Client: Which surface of the target does this nanobody cover?

Consultant: A patch made mostly of loops on a Streptomyces EfeO-type cupredoxin-like domain-containing protein. Every structure and outcome here is computed; none comes from a measurement.

Client: These are the sequences, numbered sequentially rather than by an antibody scheme.

Target: MLATACSNGDDQPASPSPAPSSSATAGTQSITMENFAFSPADLQVRPGEKITVVNKDSAAHTVTATEGDTFDTGNIPGGKSGTFTAPAEAGEYAFVCTFHPNMTGTLIVR

Starting nanobody: QVQLQESGGGLVQAGGSLRLSCAASGNIFSRYINGWYRQAPGKEREFVAAIFPSGKTTYADSVKGRFTISRDNAKNTVYLQMNSLKPEDTAVYYCASNNGRYWGQGTQVTVSS

The two are predicted to dock like this:
Amino acid sequence: MLATACSNGDDQPASPSPAPSSSATAGTQSITMENFAFSPADLQVRPGEKITVVNKDSAAHTVTATEGDTFDTGNIPGGKSGTFTAPAEAGEYAFVCTFHPNMTGTLIVR
Amino acid sequence: QVQLQESGGGLVQAGGSLRLSCAASGNIFSRYINGWYRQAPGKEREFVAAIFPSGKTTYADSVKGRFTISRDNAKNTVYLQMNSLKPEDTAVYYCASNNGRYWGQGTQVTVSS
Repeated sequence: MLATACSNGDDQPASPSPAPSSSATAGTQSITMENFAFSPADLQVRPGEKITVVNKDSAAHTVTATEGDTFDTGNIPGGKSGTFTAPAEAGEYAFVCTFHPNMTGTLIVR
Repeated sequence: QVQLQESGGGLVQAGGSLRLSCAASGNIFSRYINGWYRQAPGKEREFVAAIFPSGKTTYADSVKGRFTISRDNAKNTVYLQMNSLKPEDTAVYYCASNNGRYWGQGTQVTVSS
């Protein structure tokens, strides 16, 4: 009875999937750098989240906070990827590419 | 409105040194990342060095070990010490702050061989 699954009738809620797909969740926590622009330009994350940065340009880029020392990926060569960790404090954090300071975006932490 | 003014450029022989200054009309250097960029004739403006509010510094590979960025918050000024200058360092040097919102007019540095 108890050793077999669902012995007390199948009124249990639907069985969850055995393995969650991490790719769907990771897609909301990434920044793409292409054509000297960040996509998305405004990204909302939770405090302390790890963010993946993909550089699709041939030029090197960074994701660097413009105020304080809150985050900086450093140099991400063309065609490469990097990561950074969102600040622990909620707020809005402007960022740029240090090499191309007109290349801008905003990280919204809440 | 913040204004940035570079000074200290000039003509120097290869191997020589120059110190550039960037004075701000407002108190912005302690809160923002500040940098030096340069543009040679016919080329795109390129990154040289940056200093963070904490004092952390970052340099382009071509100048690392030869150039030093520094800041004096009491004077509202950012400096670029340029040592072991090469003809390839010849350019107009620009000071920038706050994601390129504020730029100086530039100061010419010419390094003769």

Consultant: The binder's CDR1 and CDR2 meet a partly acidic target stretch from Thr64 to Asp72. Its CDR3 and framework cover the target's Val96, Thr98, Phe99 and Pro101. The starting design is the current lead.

Client: Is a candidate with R31Y, Y32K and S54H predicted to bind worse?

Consultant: Yes, worse. In the current lead, Arg31 makes a backbone hydrogen bond with the target's Gly68, Tyr32 rests against its Glu67, and Ser54 hydrogen-bonds to its Asp69. The candidate has no reliable pose, so I can't say which interaction suffers.

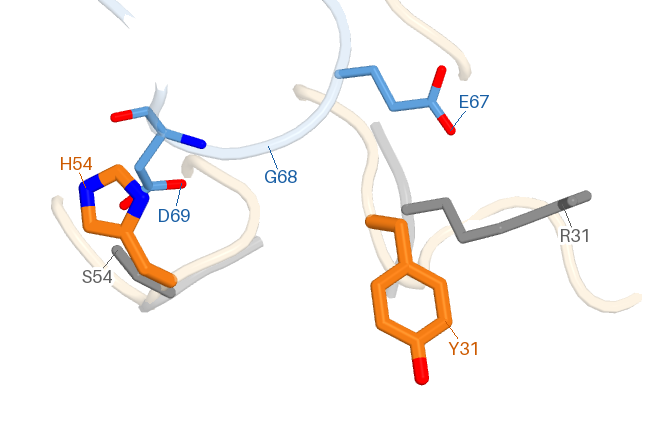
S54H and R31Y laid onto the earlier pose near target Glu67, Gly68 and Asp69, with old side chains gray, new ones orange and target residues blue. Each close-up shows one of several predicted models, with close polar atoms joined by dashes; the description keeps to bonds found in a majority of the models.

Client: Are R31Y, Y32K and N99D together neutral for predicted binding?

Consultant: Yes, neutral. In CDR1, Lys32 forms a salt bridge with the target's Glu67, but Tyr31 lacks the backbone bond to its Gly68. In CDR3, Asp99 gives up Asn99's packing on target Val96. Gains and losses may cancel, and the current lead stays.

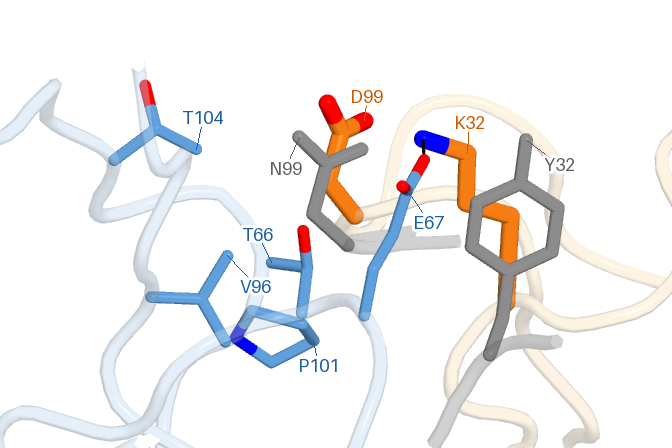
N99D and Y32K with target Thr66, Glu67, Val96, Pro101 and Thr104.

Client: Do S54L and K56H enhance predicted affinity over the current lead?

Consultant: No, it is greatly diminished, and the pose is uncertain. These CDR2 positions face acidic target residues: Ser54 bonds to Asp69, and Lys56 forms a salt bridge with Asp72. Leucine has no hydroxyl and histidine is mostly uncharged, so either could contribute.

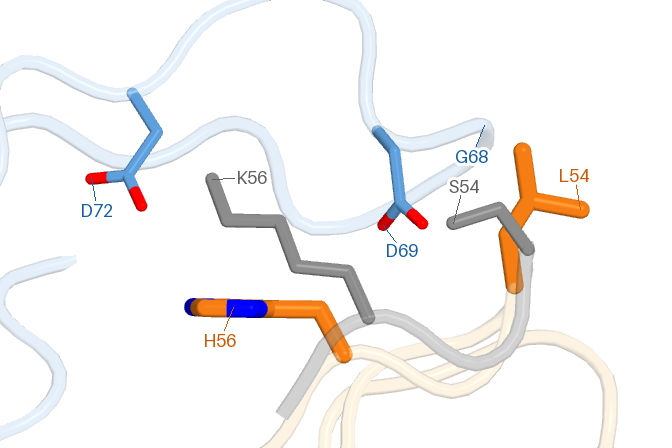
S54L and K56H with target Gly68, Asp69 and Asp72.

Client: What would you expect S30D, I33L and T58V to do to binding?

Consultant: Probably strengthen it greatly, so this becomes the current lead. Leu33 in CDR1 keeps the backbone hydrogen bond with the target's Thr66, though not Ile33's packing there. Positions 30 and 58 make no steady contact before or after. The contacts don't explain the gain.

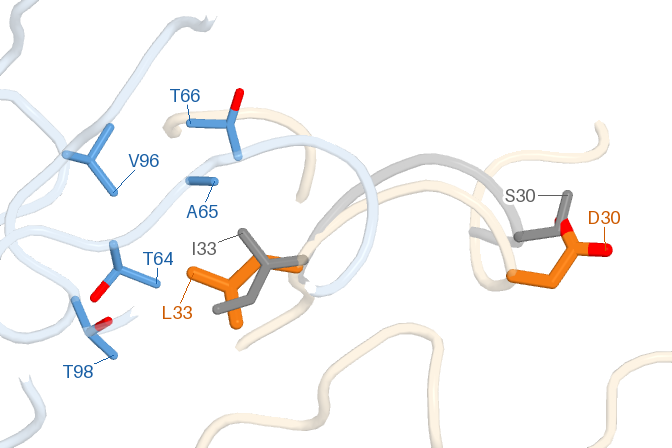
I33L and S30D with target Thr64, Ala65, Thr66, Val96 and Thr98.

Client: Which direction does predicted affinity move with L33I, A50L and F52V?

Consultant: Sharply downward, without a dependable pose. In the current lead's CDR2, Phe52 lies against target Thr64, Asp69 and Asp72, while Ala50 grazes target Thr98. Isoleucine at 33 already allowed a pose, so I suspect the lost ring at 52 or added bulk at 50.

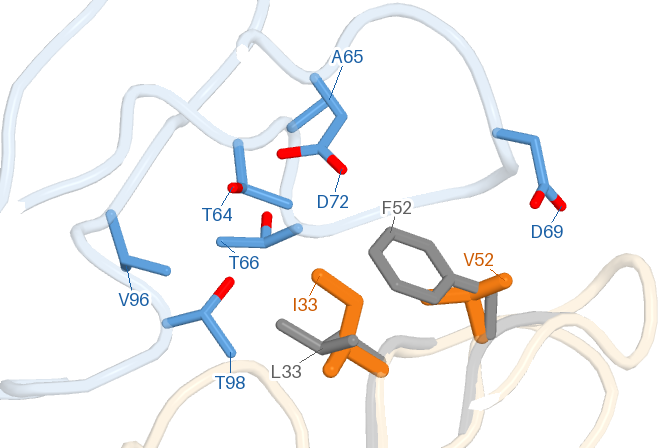
L33I and F52V laid onto the earlier pose near target Thr64, Thr66, Asp69 and Asp72.

Client: Is the F29L and N99V candidate expected to bind worse?

Consultant: No, far better, and both mutations join the current lead. Asn99 lay against target Thr66, Val96 and Thr104; Val99 instead packs on target Pro101, a sensible nonpolar pairing. The binder's Leu33 now packs on Thr66, and its Asn98 hydrogen-bonds to it. Position 29 makes no steady contact either way, but could still contribute by shaping CDR1.

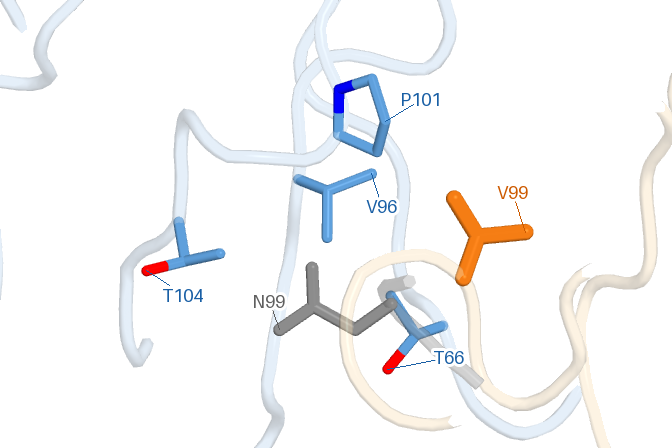
N99V with target Thr66, Val96, Pro101 and Thr104.

Client: Is R31S with S54G a neutral change in the predictions?

Consultant: Yes, neutral, so the current lead stands. Ser31 loses the salt bridge Arg31 now makes with target Glu67, and Gly54 loses serine's side-chain bond to target Asp69. Both keep their backbone hydrogen bonds, which may matter more here.

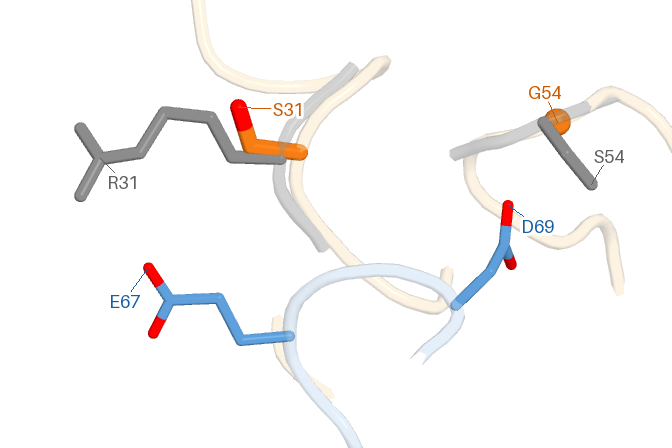
R31S and S54G with target Glu67 and Asp69.

Client: Does a candidate with R31S, L33S and P53Y show enhanced predicted affinity?

Consultant: No, much diminished, and it can't be placed with confidence. Ser31 was just tolerated, which points toward the other mutations. Serine removes most of the side chain Leu33 sets against target Thr66, and tyrosine replaces the compact, rigid Pro53 lying on target Gly68 and Asp69.

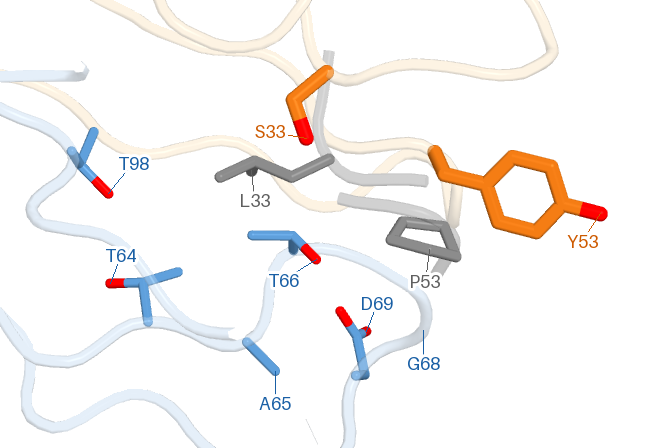
P53Y and L33S with target Thr64, Thr66, Gly68 and Asp69.

Client: What do you expect from A50G and S54A?

Consultant: Probably much weaker binding. Gly50 loses a faint contact with target Thr98, and Ala54 keeps the backbone bond to target Asp69 without a hydroxyl. Elsewhere, the binder's Val99 gains packing on target Val96, but its Leu33 loses both its bond and its packing with target Thr66. Since Gly54 also lacked a hydroxyl, that lost grip on Thr66 seems the likelier explanation.

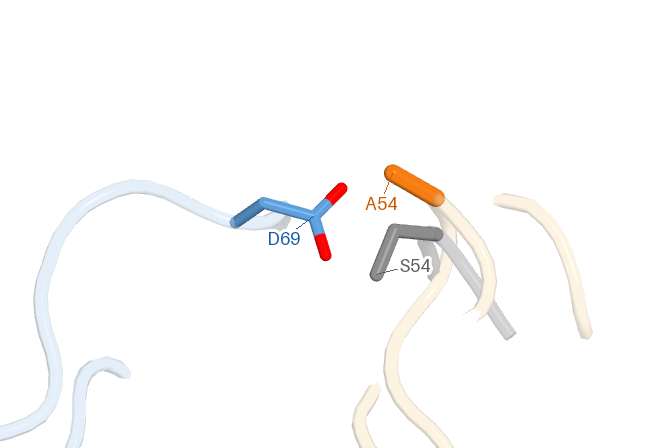
S54A with target Asp69.

Client: Which way does computed affinity go with I28N and Y32F?

Consultant: Upward, making this the current lead. Phe32 packs on the target's Glu67 just as tyrosine did, so the hydroxyl looks dispensable. Position 28, also in CDR1, has no steady contact with either side chain. Nothing in those contacts accounts for the improvement.

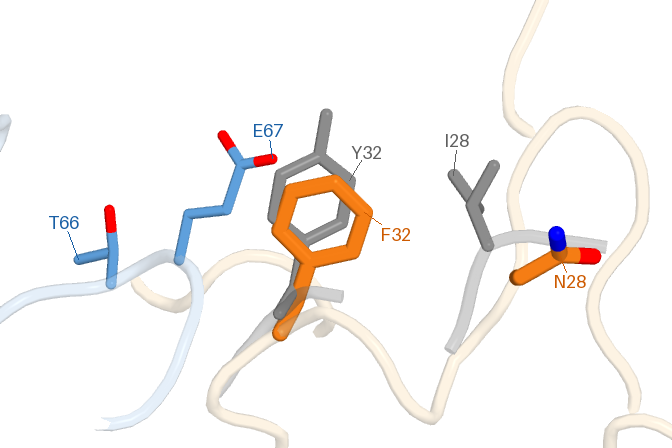
Y32F and I28N with target Thr66 and Glu67.

Client: Will P53Q with S54H bind worse, by prediction?

Consultant: Yes, worse, despite added contacts. Gln53 hydrogen-bonds to target Gly68 and Asp69, where proline only packed. His54 preserves serine's bonding to Asp69, and the binder's Phe52 gains packing there. Perhaps losing proline's rigidity in CDR2 costs more than these contacts return.

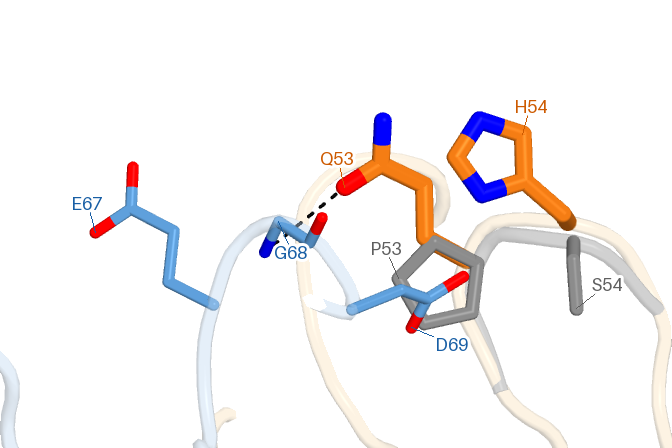
P53Q and S54H with target Glu67, Gly68 and Asp69.

Client: Are F32L and G100R neutral as far as modelled binding goes?

Consultant: No, strongly detrimental. Leu32 still packs on target Glu67, and Arg100 in CDR3 only brushes target Pro101, as glycine did. The contacts leave the drop unexplained, though glycine can adopt backbone shapes that other residues resist.

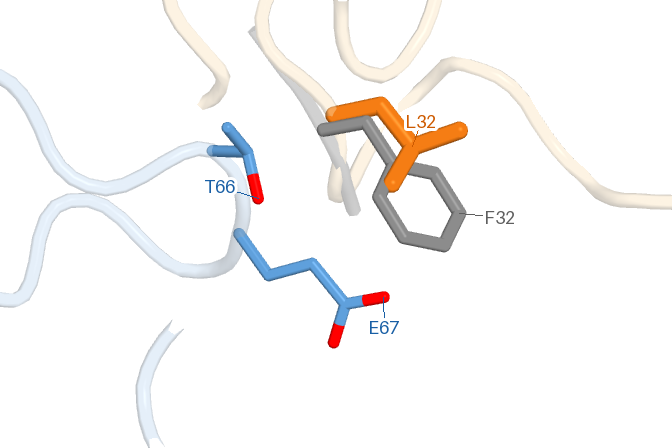
F32L with target Thr66 and Glu67.

Client: Do F32Y, S54N and G100E enhance computed affinity?

Consultant: No, they diminish it greatly, and no trustworthy pose emerges. Tyr32 sat against target Glu67 in earlier leads, so it is an unlikely sole cause. Asn54 might fit poorly beside target Asp69, or Glu100 might disturb CDR3 near target Pro101.

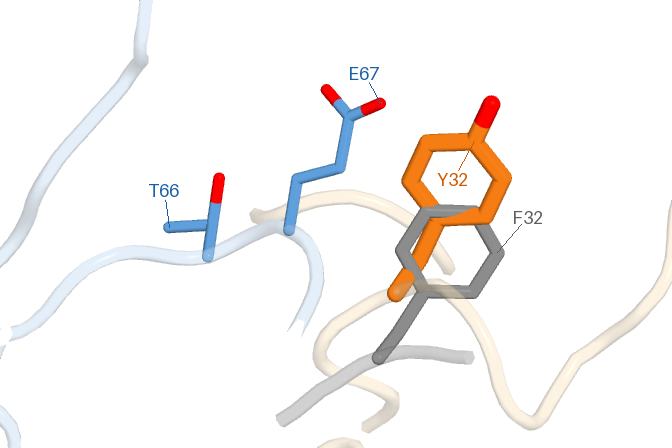
F32Y with target Thr66 and Glu67.

Client: What should R31I, L33V and F52Y do to binding strength?

Consultant: Probably weaken it greatly. Val33 retains its contacts with target Thr66, and Tyr52 keeps the ring's packing while adding a hydrogen bond to target Thr98. Ile31 loses the Glu67 salt bridge, and the binder's Ser54 loses its side-chain bond to Asp69. Both losses were tolerated earlier, so a subtler misfit at 33 or 52 is plausible.

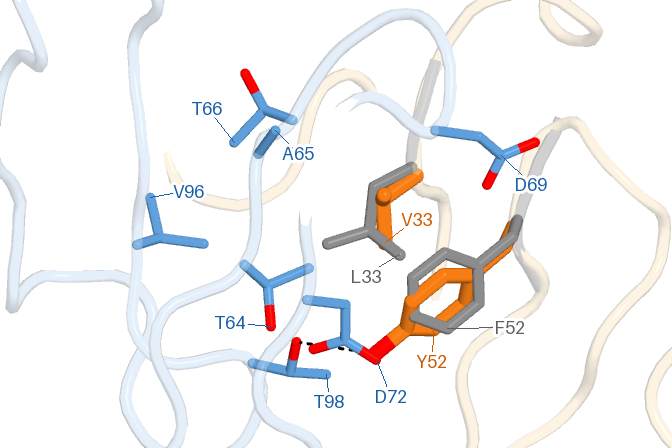
L33V and F52Y with target Thr64, Thr66, Asp72 and Thr98.

Client: Where does predicted affinity move with L33Q and N98Y?

Consultant: Steeply downward. Gln33 keeps the backbone bond to target Thr66, but its side chain now packs on and hydrogen-bonds to target Thr98. The binder's Tyr98 only skims Thr66, losing asparagine's hydrogen bond. Both mutations loosen the hold on Thr66, which may explain the result.

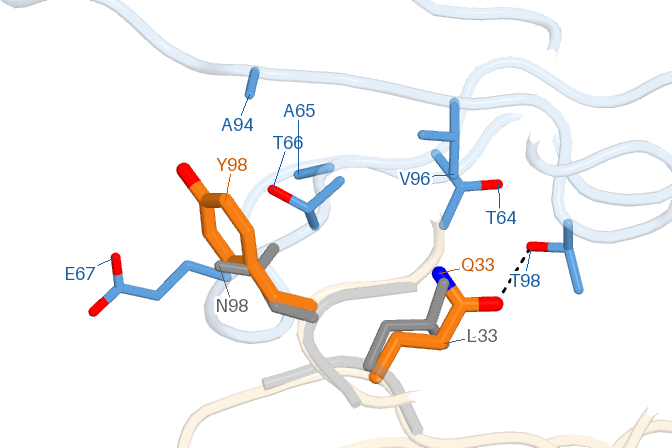
L33Q and N98Y with target Thr66, Glu67, Val96 and Thr98.

Client: Is the P53I and G100M candidate predicted to bind worse?

Consultant: Yes, far worse, with no convincing pose. The binder's Pro53 lay on target Gly68 and Asp69, and its Gly100 just reached target Pro101. Proline and glycine both have unusual backbone preferences, so either replacement could reshape a loop.

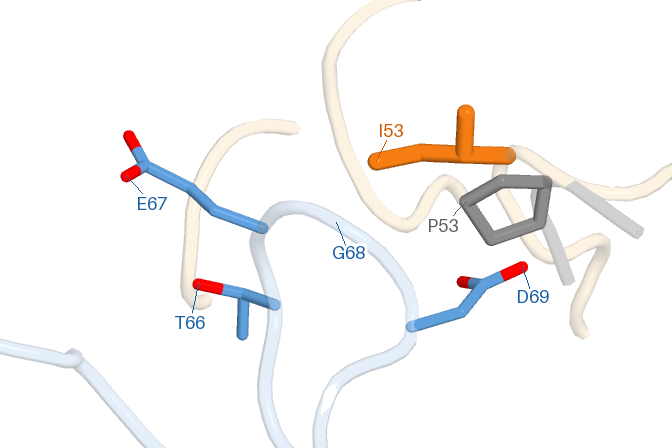
P53I with target Thr66, Glu67, Gly68 and Asp69.

Client: Would you predict L33Y with V58I to be neutral?

Consultant: No, very detrimental, and the placement is unreliable. Tyrosine may be too large where Leu33 meets target Thr66. Val58 in CDR2 hardly reaches target Phe99, so its modest enlargement seems less suspect, though I can't exclude it.

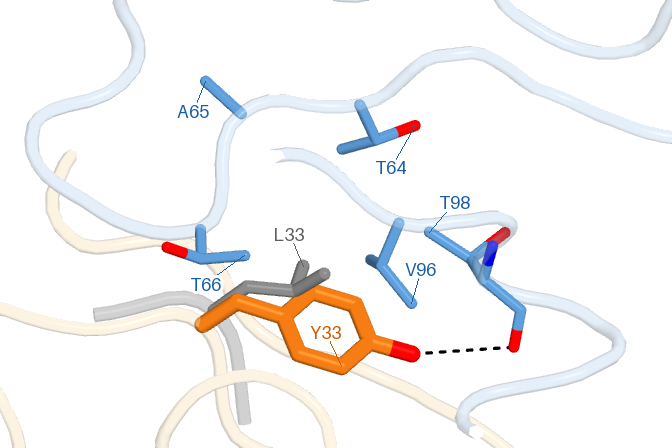
L33Y with target Thr64, Thr66, Val96 and Thr98.

Client: Do R31H and F32T enhance expected affinity over the current lead?

Consultant: No, it is comparable, and the current lead stays. His31 keeps the backbone bond to target Gly68 but loses the Glu67 salt bridge, and Thr32 lacks the ring's packing on Glu67. The binder's Asn98 switches its hydrogen bond from target Thr66 to Glu67, its Leu33 gains packing on target Thr64, and its Ser54 loses a bond to target Asp69. These shifts may offset each other.

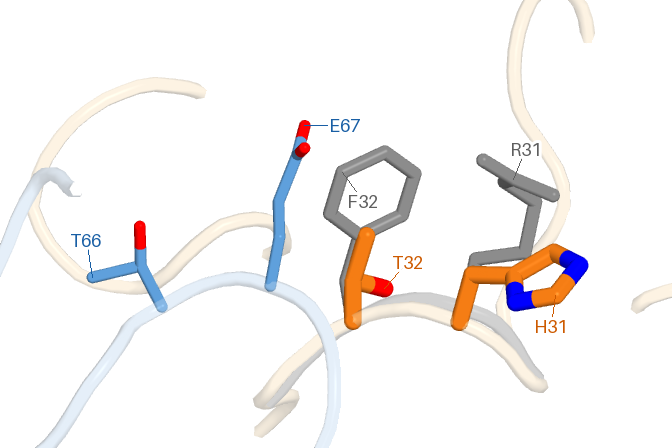
R31H and F32T with target Thr66 and Glu67.

Client: What effect would you expect from L33T and G100W?

Consultant: Probably far weaker binding, again without a settled pose. Threonine puts a shorter, polar side chain where Leu33 meets target Thr66, and tryptophan adds great bulk near target Pro101. Either could be responsible.

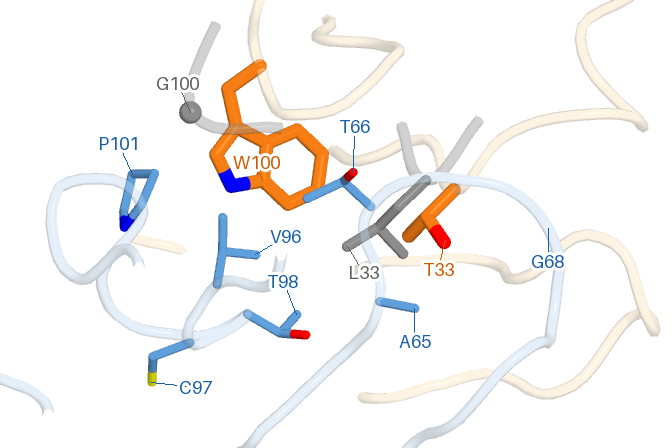
L33T and G100W with target Thr66, Val96, Thr98 and Pro101.

Client: Which design is best overall?

Consultant: The current lead, carrying I28N, F29L, S30D, Y32F, I33L, T58V and N99V. It is predicted to bind far better than the start, with a confidently modelled interface.

Final nanobody: QVQLQESGGGLVQAGGSLRLSCAASGNNLDRFLNGWYRQAPGKEREFVAAIFPSGKTVYADSVKGRFTISRDNAKNTVYLQMNSLKPEDTAVYYCASNVGRYWGQGTQVTVSS

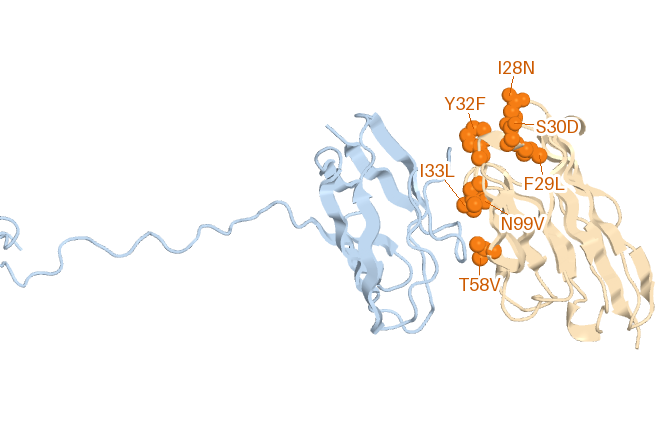
The final complex, with the target pale blue, the binder pale orange and side chains that differ from the start as orange spheres.

Client: So what does this target want from a binder?

Consultant: The predictions favor backbone hydrogen bonds from binder positions 31, 33 and 54 to target Gly68, Thr66 and Asp69, respectively. They favor a medium nonpolar side chain, leucine, at 33, with Asn98 nearby as a polar partner for Thr66. In CDR2, keep small Ala50, aromatic Phe52, rigid Pro53, serine or glycine at 54, and positive Lys56 opposite target Asp72.

Nonpolar Val99 suits target Pro101. The framework's Tyr37, Phe47 and Trp103 also cover target Thr98, Phe99 and Pro101, though they are never varied here. Position 31 is permissive, and 32 accepts several side chains, with phenylalanine in the best design.

The predictions argue against replacing Pro53 or Gly100, putting polar or aromatic residues at 33, and trusting an extra hydrogen bond to help. Since mutations always come in groups, each preference for a single position remains an inference.